# Side-chain swaps in a minibinder for the sensory rhodopsin transducer

The target, a bacterial sensory rhodopsin transducer: MAGKKNWYFADGYLPEKVDNGLMEAHEALMFFNPSGLAVQVELSVFFSDRAPFKGIIIDVPAERVISIRLDNPADLGGALIPPLTQYALQVSASAPIVCQFGRVDTTQQALAYYVGVGYCED

The starting binder, 67 residues long: QRRERERRFYRNALLSLFFLAEDDGDEDAKELYEALAERFATADFDSDEDVAQFDRRFERYDRILYR

Modelled complex:
């Protein structure tokens, strides 16, 4: 069975919003559901110095991949993650799913891209 | 149950406004938080009328988000 039910990504740190015309700096969380049944995910966002956001529900249809933007509160059930603030993500899925974290940093002349595999368990 | 996802959304949005007000001293966020926190505590999220009142006020929240 592909994937795991619980995922953790410890290295969130949104870059400053930069309008250079071509690509915004951001971070994203991808959910890949290779199974034939829809999966529901609950996402929690933890900080070093404040209460977490909890209860963010994301539906991942059967045989689909979706991506959510961590800089977009509409993707996060109303939760605003401030830039330049350390945060961590906890995913709890109704069935096994595959998750991956990414950061695109365009705040400097050279584009930087970071992919986090995360920690996962059943 | 029907409106539980909207209730979760507004709960998280209010917490977001609280953080902006406390961390950044954002007066627009503070004003909106103060206007909505009590209403959220008493709102009936099975009522279309109650939810519509929140939807209208949260248009201002969208503008704060996309600054």
């Amino acid at each position: 069975m592909a994937g795991k039910k619980n995922w953790y990504f410890a290295d969130g740190y949104l870059p400053e919003k930069v309008d250079n015309g071509l690509m915004e700096a951001h971070e994203a969380l991808m959910f890949f559901n290779p199974s034939g049944l829809a999966v529901q995910v609950e996402l929690s966002v933890f900080f070093s110095d404040r209460a977490p956001f909890k209860g963010i529900i994301i539906d991942v249809p059967a045989e689909r991949v979706i991506s959510i933007r961590l800089d977009n509160p509409a993707d996060l059930g109303g939760a605003l993650i401030p830039p330049l603030t350390q945060y961590a993500l906890q995913v709890s899925a109704s069935a096994p799913i595959v998750c991956q974290f990414g950061r695109v940093d365009t705040t400097q002349q050279a584009l930087a891209y970071y992919v986090g595999v995360g920690y996962c368990e059943d | 149950q029907r409106r539980e996802r909207e209730r979760r959304f507004y709960r998280n949005a209010l917490l977001s406004l609280f953080f902006l007000a406390e961390d950044d001293g954002d007066e627009d966020a503070k004003e909106l938080y103060e206007a909505l926190a009590e209403r959220f505590a008493t709102a009936d999220f099975d009522s279309d009328e109650d939810v519509a009142q929140f939807d209208r006020r949260f248009e201002r929240y969208d503008r704060i988000l996309y600054r």

The site combines strand residues, including target I57 and D59, with two loop stretches, R50 to G55 and G77 to L80, and the helical P73. The binder meets it mainly through helix 1, with help from helix 3.

All structures and outcomes here are computed, and no affinity is measured. Each mutant is compared with the parent, the best design up to that point, and every swap is in the binder.

## S16D + Y61K

If built, would S16D + Y61K beat the parent at binding the target?

Prediction: Probably not; it falls far short. Binder S16 hydrogen-bonds to the backbone of target G78 and L80, and binder Y61 to that of G78. The mutant has no reliable placement. Charges may be costly against this loop, though either swap could be responsible.

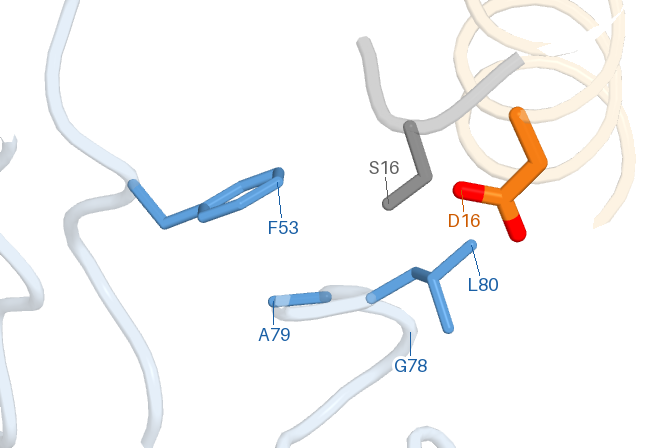
S16D overlaid on the parent's pose near target F53, G78 and L80, with the old side chain gray, the new one orange and target residues blue. Here and below, any dashes link polar atoms that lie close in one sampled model; some don't hold up in repeat predictions, and the text doesn't count them.

## N12L + Y66N

How should N12L + Y66N rank against the parent?

Prediction: Far below it. Binder N12 lies against target F53 and A79 and hydrogen-bonds to the K54 backbone, while binder Y66 only grazes target N72 and A74. The mutant's position is uncertain, plausibly because leucine's side chain cannot hydrogen-bond.

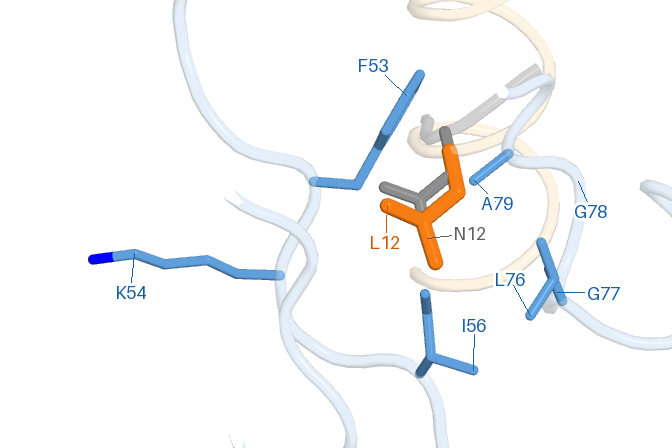
N12L overlaid on the parent's pose near target F53, K54 and A79.

## F9Y + N12L

Will F9Y + N12L let the binder engage the target more strongly?

Prediction: No, far less strongly. Binder F9 rests on target G77 and G78, and tyrosine adds a hydroxyl to that ring. No convincing complex emerges, but with N12L present, F9Y cannot be judged separately.

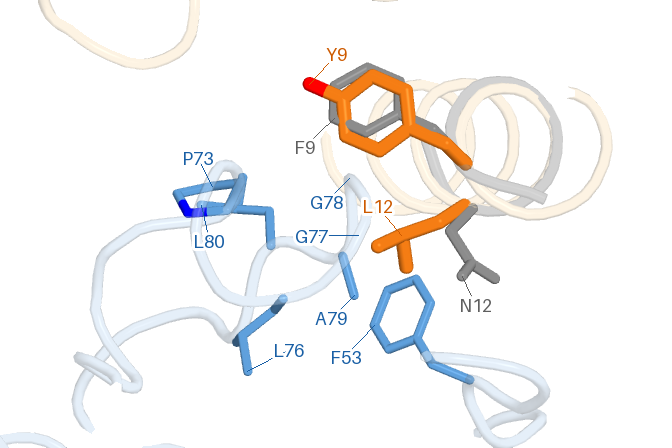
N12L and F9Y overlaid on the parent's pose near target F53, G77 and G78.

## F19G

Would F19G outdo the parent?

Prediction: Probably not, by a wide margin. Binder F19 nestles against target F47, R50 and F53. Glycine removes the ring and tends to loosen helices, either of which could explain why the mutant finds no dependable pose.

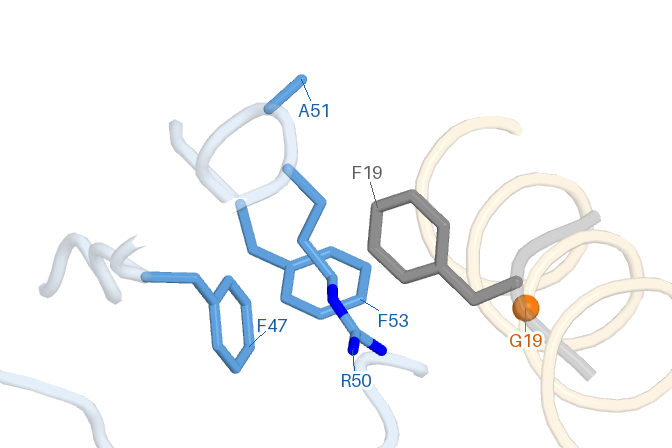
F19G beside target F47, R50 and F53.

## A13N

Where should A13N rank?

Prediction: Far below the parent. Binder A13 just brushes target G78, so contacts say little about why the mutant cannot be placed reliably. Asparagine may crowd the loop or weaken the helix.

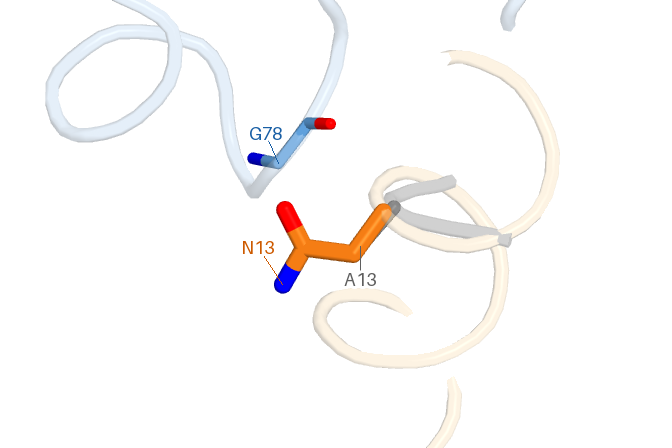
A13N overlaid on the parent's pose beside target G78.

## N12L + Y66S

Will N12L + Y66S strengthen the binder's hold?

Prediction: No, it is much weaker. Again the pose is uncertain. Three different partners now give the same result with N12L, which points to the lost hydrogen bond to target K54 without isolating it.

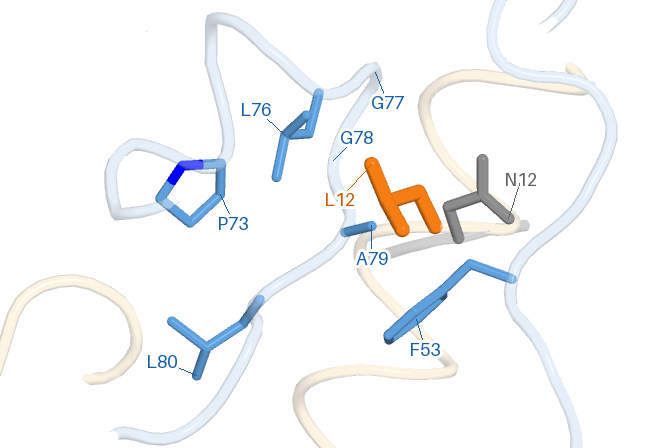
N12L overlaid on the parent's pose near target F53, G78 and A79.

## F19L

Would a binder carrying F19L beat the parent?

Prediction: Probably not; it trails badly. Leucine stays hydrophobic and suits a helix, yet gives no trustworthy pose. Together with F19G, this suggests that the patch around target R50 and F53 needs a flat aromatic ring.

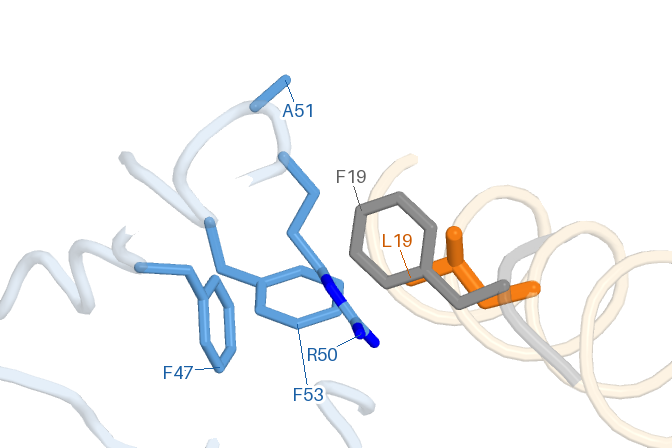
F19L beside target F47, R50 and F53.

## S16H

How should S16H compare with the parent?

Prediction: It ranks far lower and lacks a well-defined pose. Binder S16 is small enough to reach the backbone of target G78 and L80. Histidine, like aspartate, is larger and probably cannot reproduce that close fit.

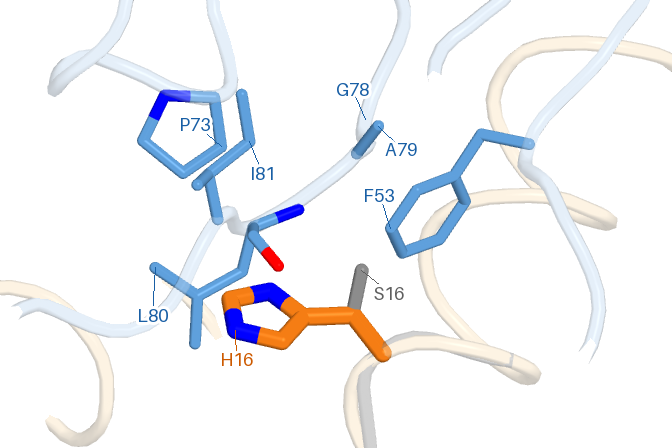
S16H overlaid on the parent's pose near target F53, G78 and L80.

## F19Y + Y66R

Will F19Y + Y66R make the binder engage more strongly?

Prediction: Yes, more strongly. Binder Y19 keeps the ring against target R50 and F53, gives up the F47 contact, and gains a hydrogen bond to the A51 backbone. Binder R66 makes no lasting contact. The new hydroxyl is the likelier cause, although the swaps are not separated. Both carry forward into the new parent.

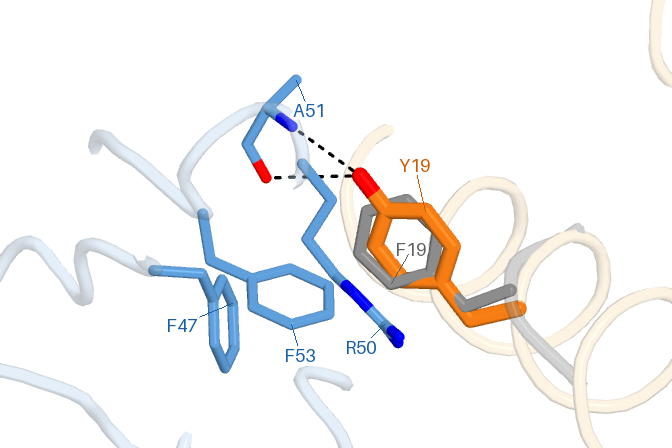
F19Y beside target F47, R50, A51 and F53.

## L15F

If made, would L15F surpass the parent?

Prediction: Probably not; it falls far behind. Binder F15 lies on target F53 as L15 does, but binder Y19 loses its bond to target A51 and binder S16 loses touch with F53. Binder N12 gains contacts with target G77 and G78, suggesting that the ring shifts the helix.

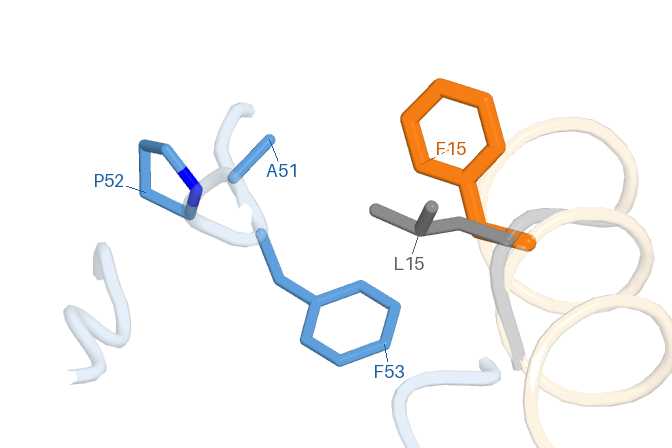
L15F beside target A51, P52 and F53.

## R8N + L15E

How should R8N + L15E rank?

Prediction: Below the parent. Binder N8 keeps R8's hydrogen bond to the target G55 backbone but no longer reaches I57. Binder E15 scarcely meets target F53, a poor partner for a carboxylate. Binder S16 and Y19 also leave F53, and Y19 loses its A51 bond, while N12 gains target G77 and G78.

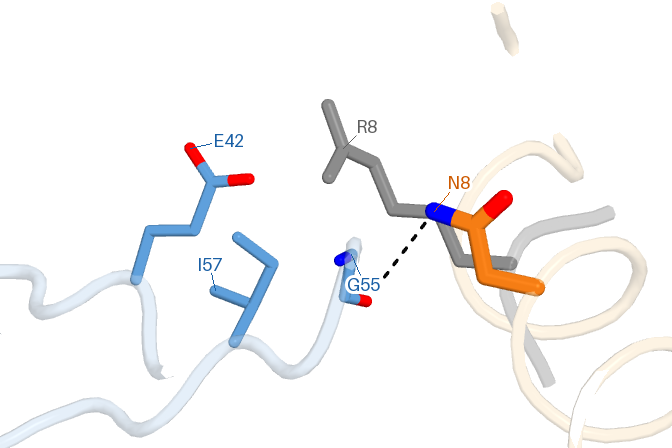
R8N beside target E42, G55 and I57.

## R8N

Will R8N alone give a stronger grip?

Prediction: No, a weaker one. The bond to target G55 survives, and the only contact lost is with I57. Arginine's long aliphatic stem probably covers that hydrophobic residue in a way asparagine cannot.

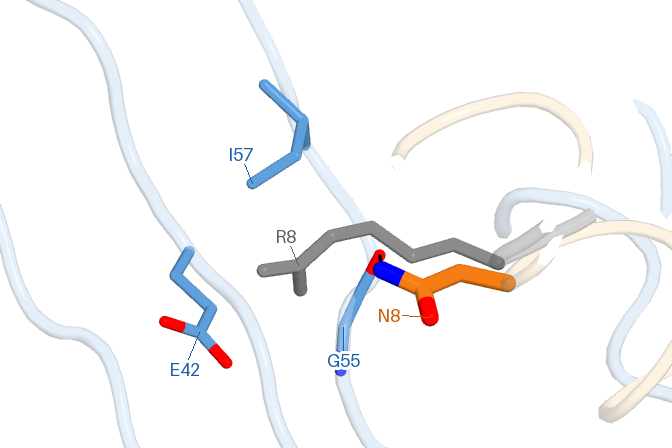
R8N near target E42, G55 and I57.

## L15E + A35R

Would L15E + A35R beat the parent?

Prediction: Probably not; it falls far short. Binder L15's packing on target F53 is exchanged for a charge, and no reliable pose results. Binder A35, in helix 2, has no regular target contact. Since L15E retains a pose alongside R8N, A35R may add harm that contacts do not explain.

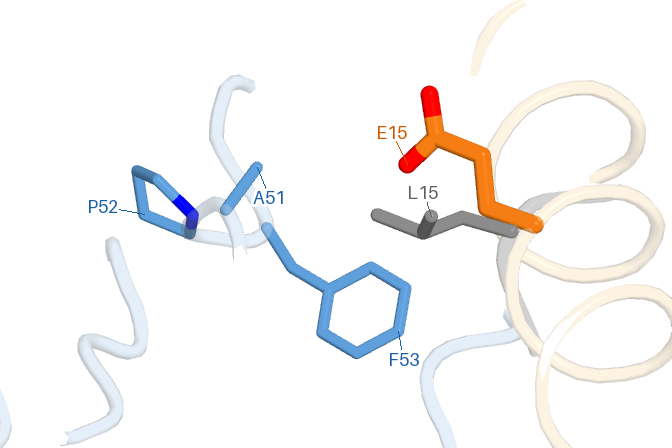
L15E beside target A51, P52 and F53.

## Y61F

Where should Y61F stand relative to the parent?

Prediction: Above it. In this parent, binder Y61 no longer holds its original bond to target G78, and F61 makes no persistent target contact either. Binder L65, however, gains packing on G78. Removing an unused hydroxyl may let helix 3 settle closer. Y61F carries forward into the new parent.

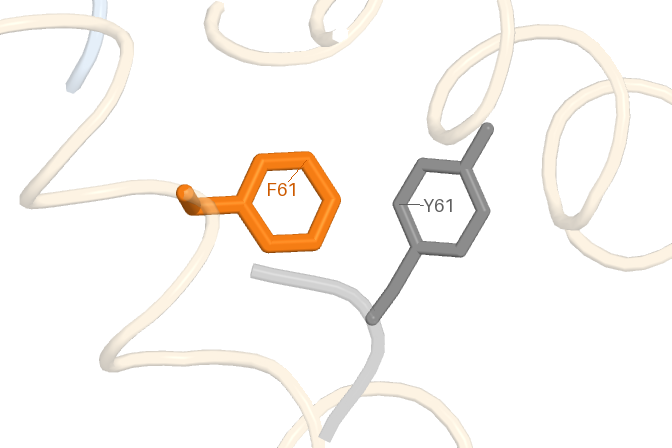
Y61F, with the old binder overlaid on the new pose and no target residue near enough to draw.

## L65V

Will L65V let the binder hold on more strongly?

Prediction: No, less strongly. Binder L65 spans target P73, G78 and L80, whereas the shorter valine reaches only P73. Binder N12 and F61 pick up target G78, and binder S16 picks up L80, but this apparently does not compensate.

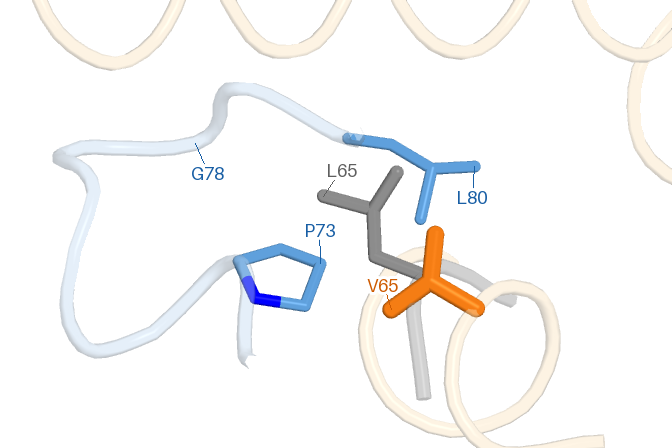
L65V beside target P73, G78 and L80.

## L15Y

If built, would L15Y outperform the parent?

Prediction: Probably not, by a long way. Binder Y15 still touches target F53, but the rearrangement seen with L15F recurs, including the lost bond from binder Y19 to target A51. Binder L65 also leaves target G78. An aromatic ring seems too bulky here.

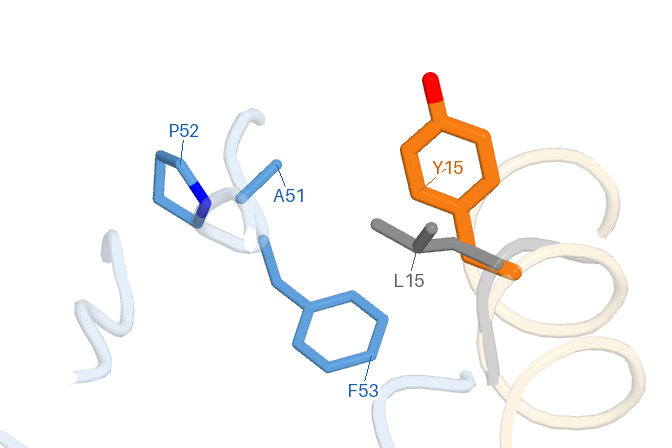
L15Y beside target A51, P52 and F53.

## N12A + D23V

How should N12A + D23V rank against the parent?

Prediction: Far below it. Alanine cannot make binder N12's hydrogen bond to target K54, and valine cannot make binder D23's salt bridge to target R50. Either loss could account for the uncertain pose.

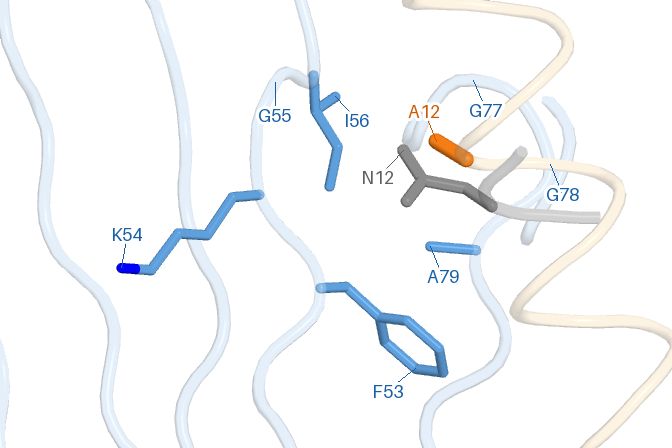
N12A beside target F53, K54 and A79.

## F9H + L65S

Will F9H + L65S tighten the interaction?

Prediction: No, it is far weaker, with no dependable placement. Binder F9 and L65 both cover target G78, and both become smaller and more polar. L65V suggests that shortening position 65 contributes, while the share due to F9H is unknown.

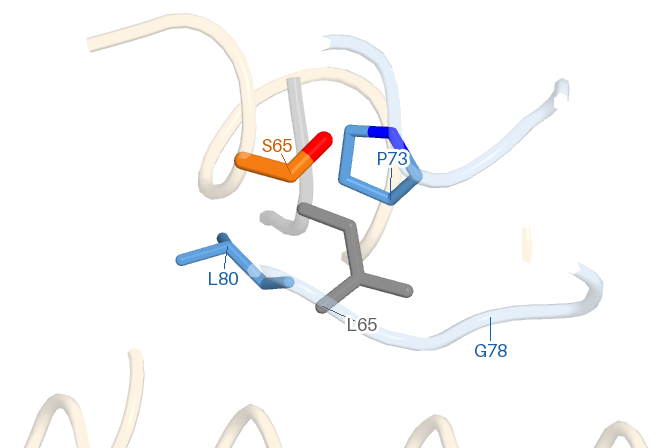
L65S beside target P73, G78 and L80.

## R8N

Would R8N beat the parent that now carries Y61F?

Prediction: Probably not; it falls short again. Binder N8 still bonds to target G55 and still misses I57, supporting the idea that reach matters here.

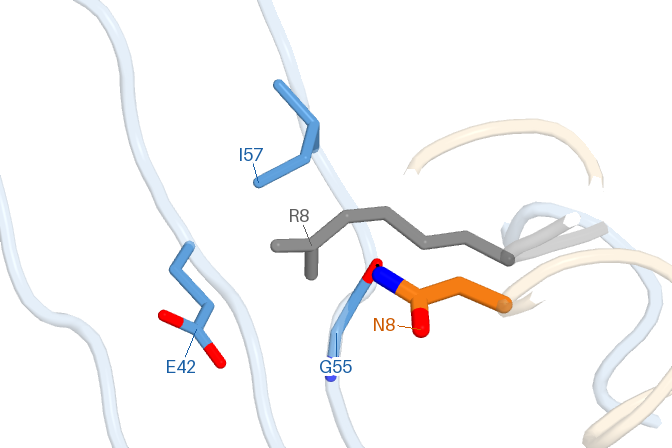
R8N next to target E42, G55 and I57.

## The best design

The best design carries F19Y + Y61F + Y66R. It is predicted to bind far better than the starting binder, with a confidently modelled interface.

Its sequence: QRRERERRFYRNALLSLFYLAEDDGDEDAKELYEALAERFATADFDSDEDVAQFDRRFERFDRILRR

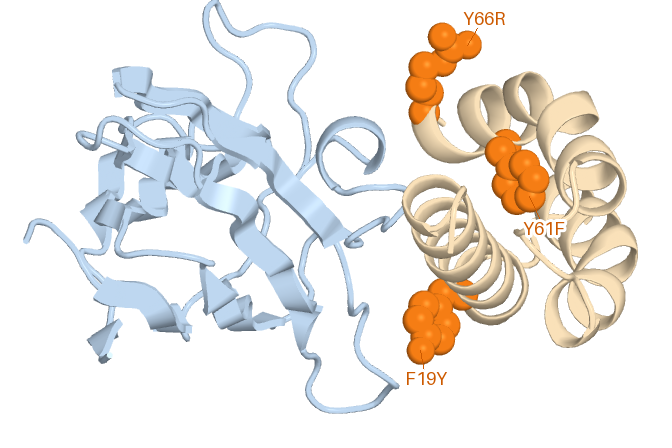
The final complex, with the target pale blue, the binder pale orange and the side chains that differ from the start as orange spheres.

## What this target wants

The predictions favor a helix that pairs hydrogen bonds to the target's loop backbone with closely fitted packing around target F53. At binder position 19 they favor an aromatic ring, with tyrosine also reaching target A51. Position 15 suits leucine, position 16 a small serine, and position 8 a long arginine spanning target G55 and I57. In helix 3, L65 covers target P73, G78 and L80, and phenylalanine is preferred at 61 once the hydroxyl goes unused.

Binder N12, F9 and D23 look worth keeping, although each is changed only in combination. Binder R5, which forms a salt bridge with target D59, and L20, which rests on target L80, are untested.

The predictions disfavor rings or a negative charge at 15, larger side chains at 16, asparagine at 13, losing the ring at 19, and shortening 8 or 65.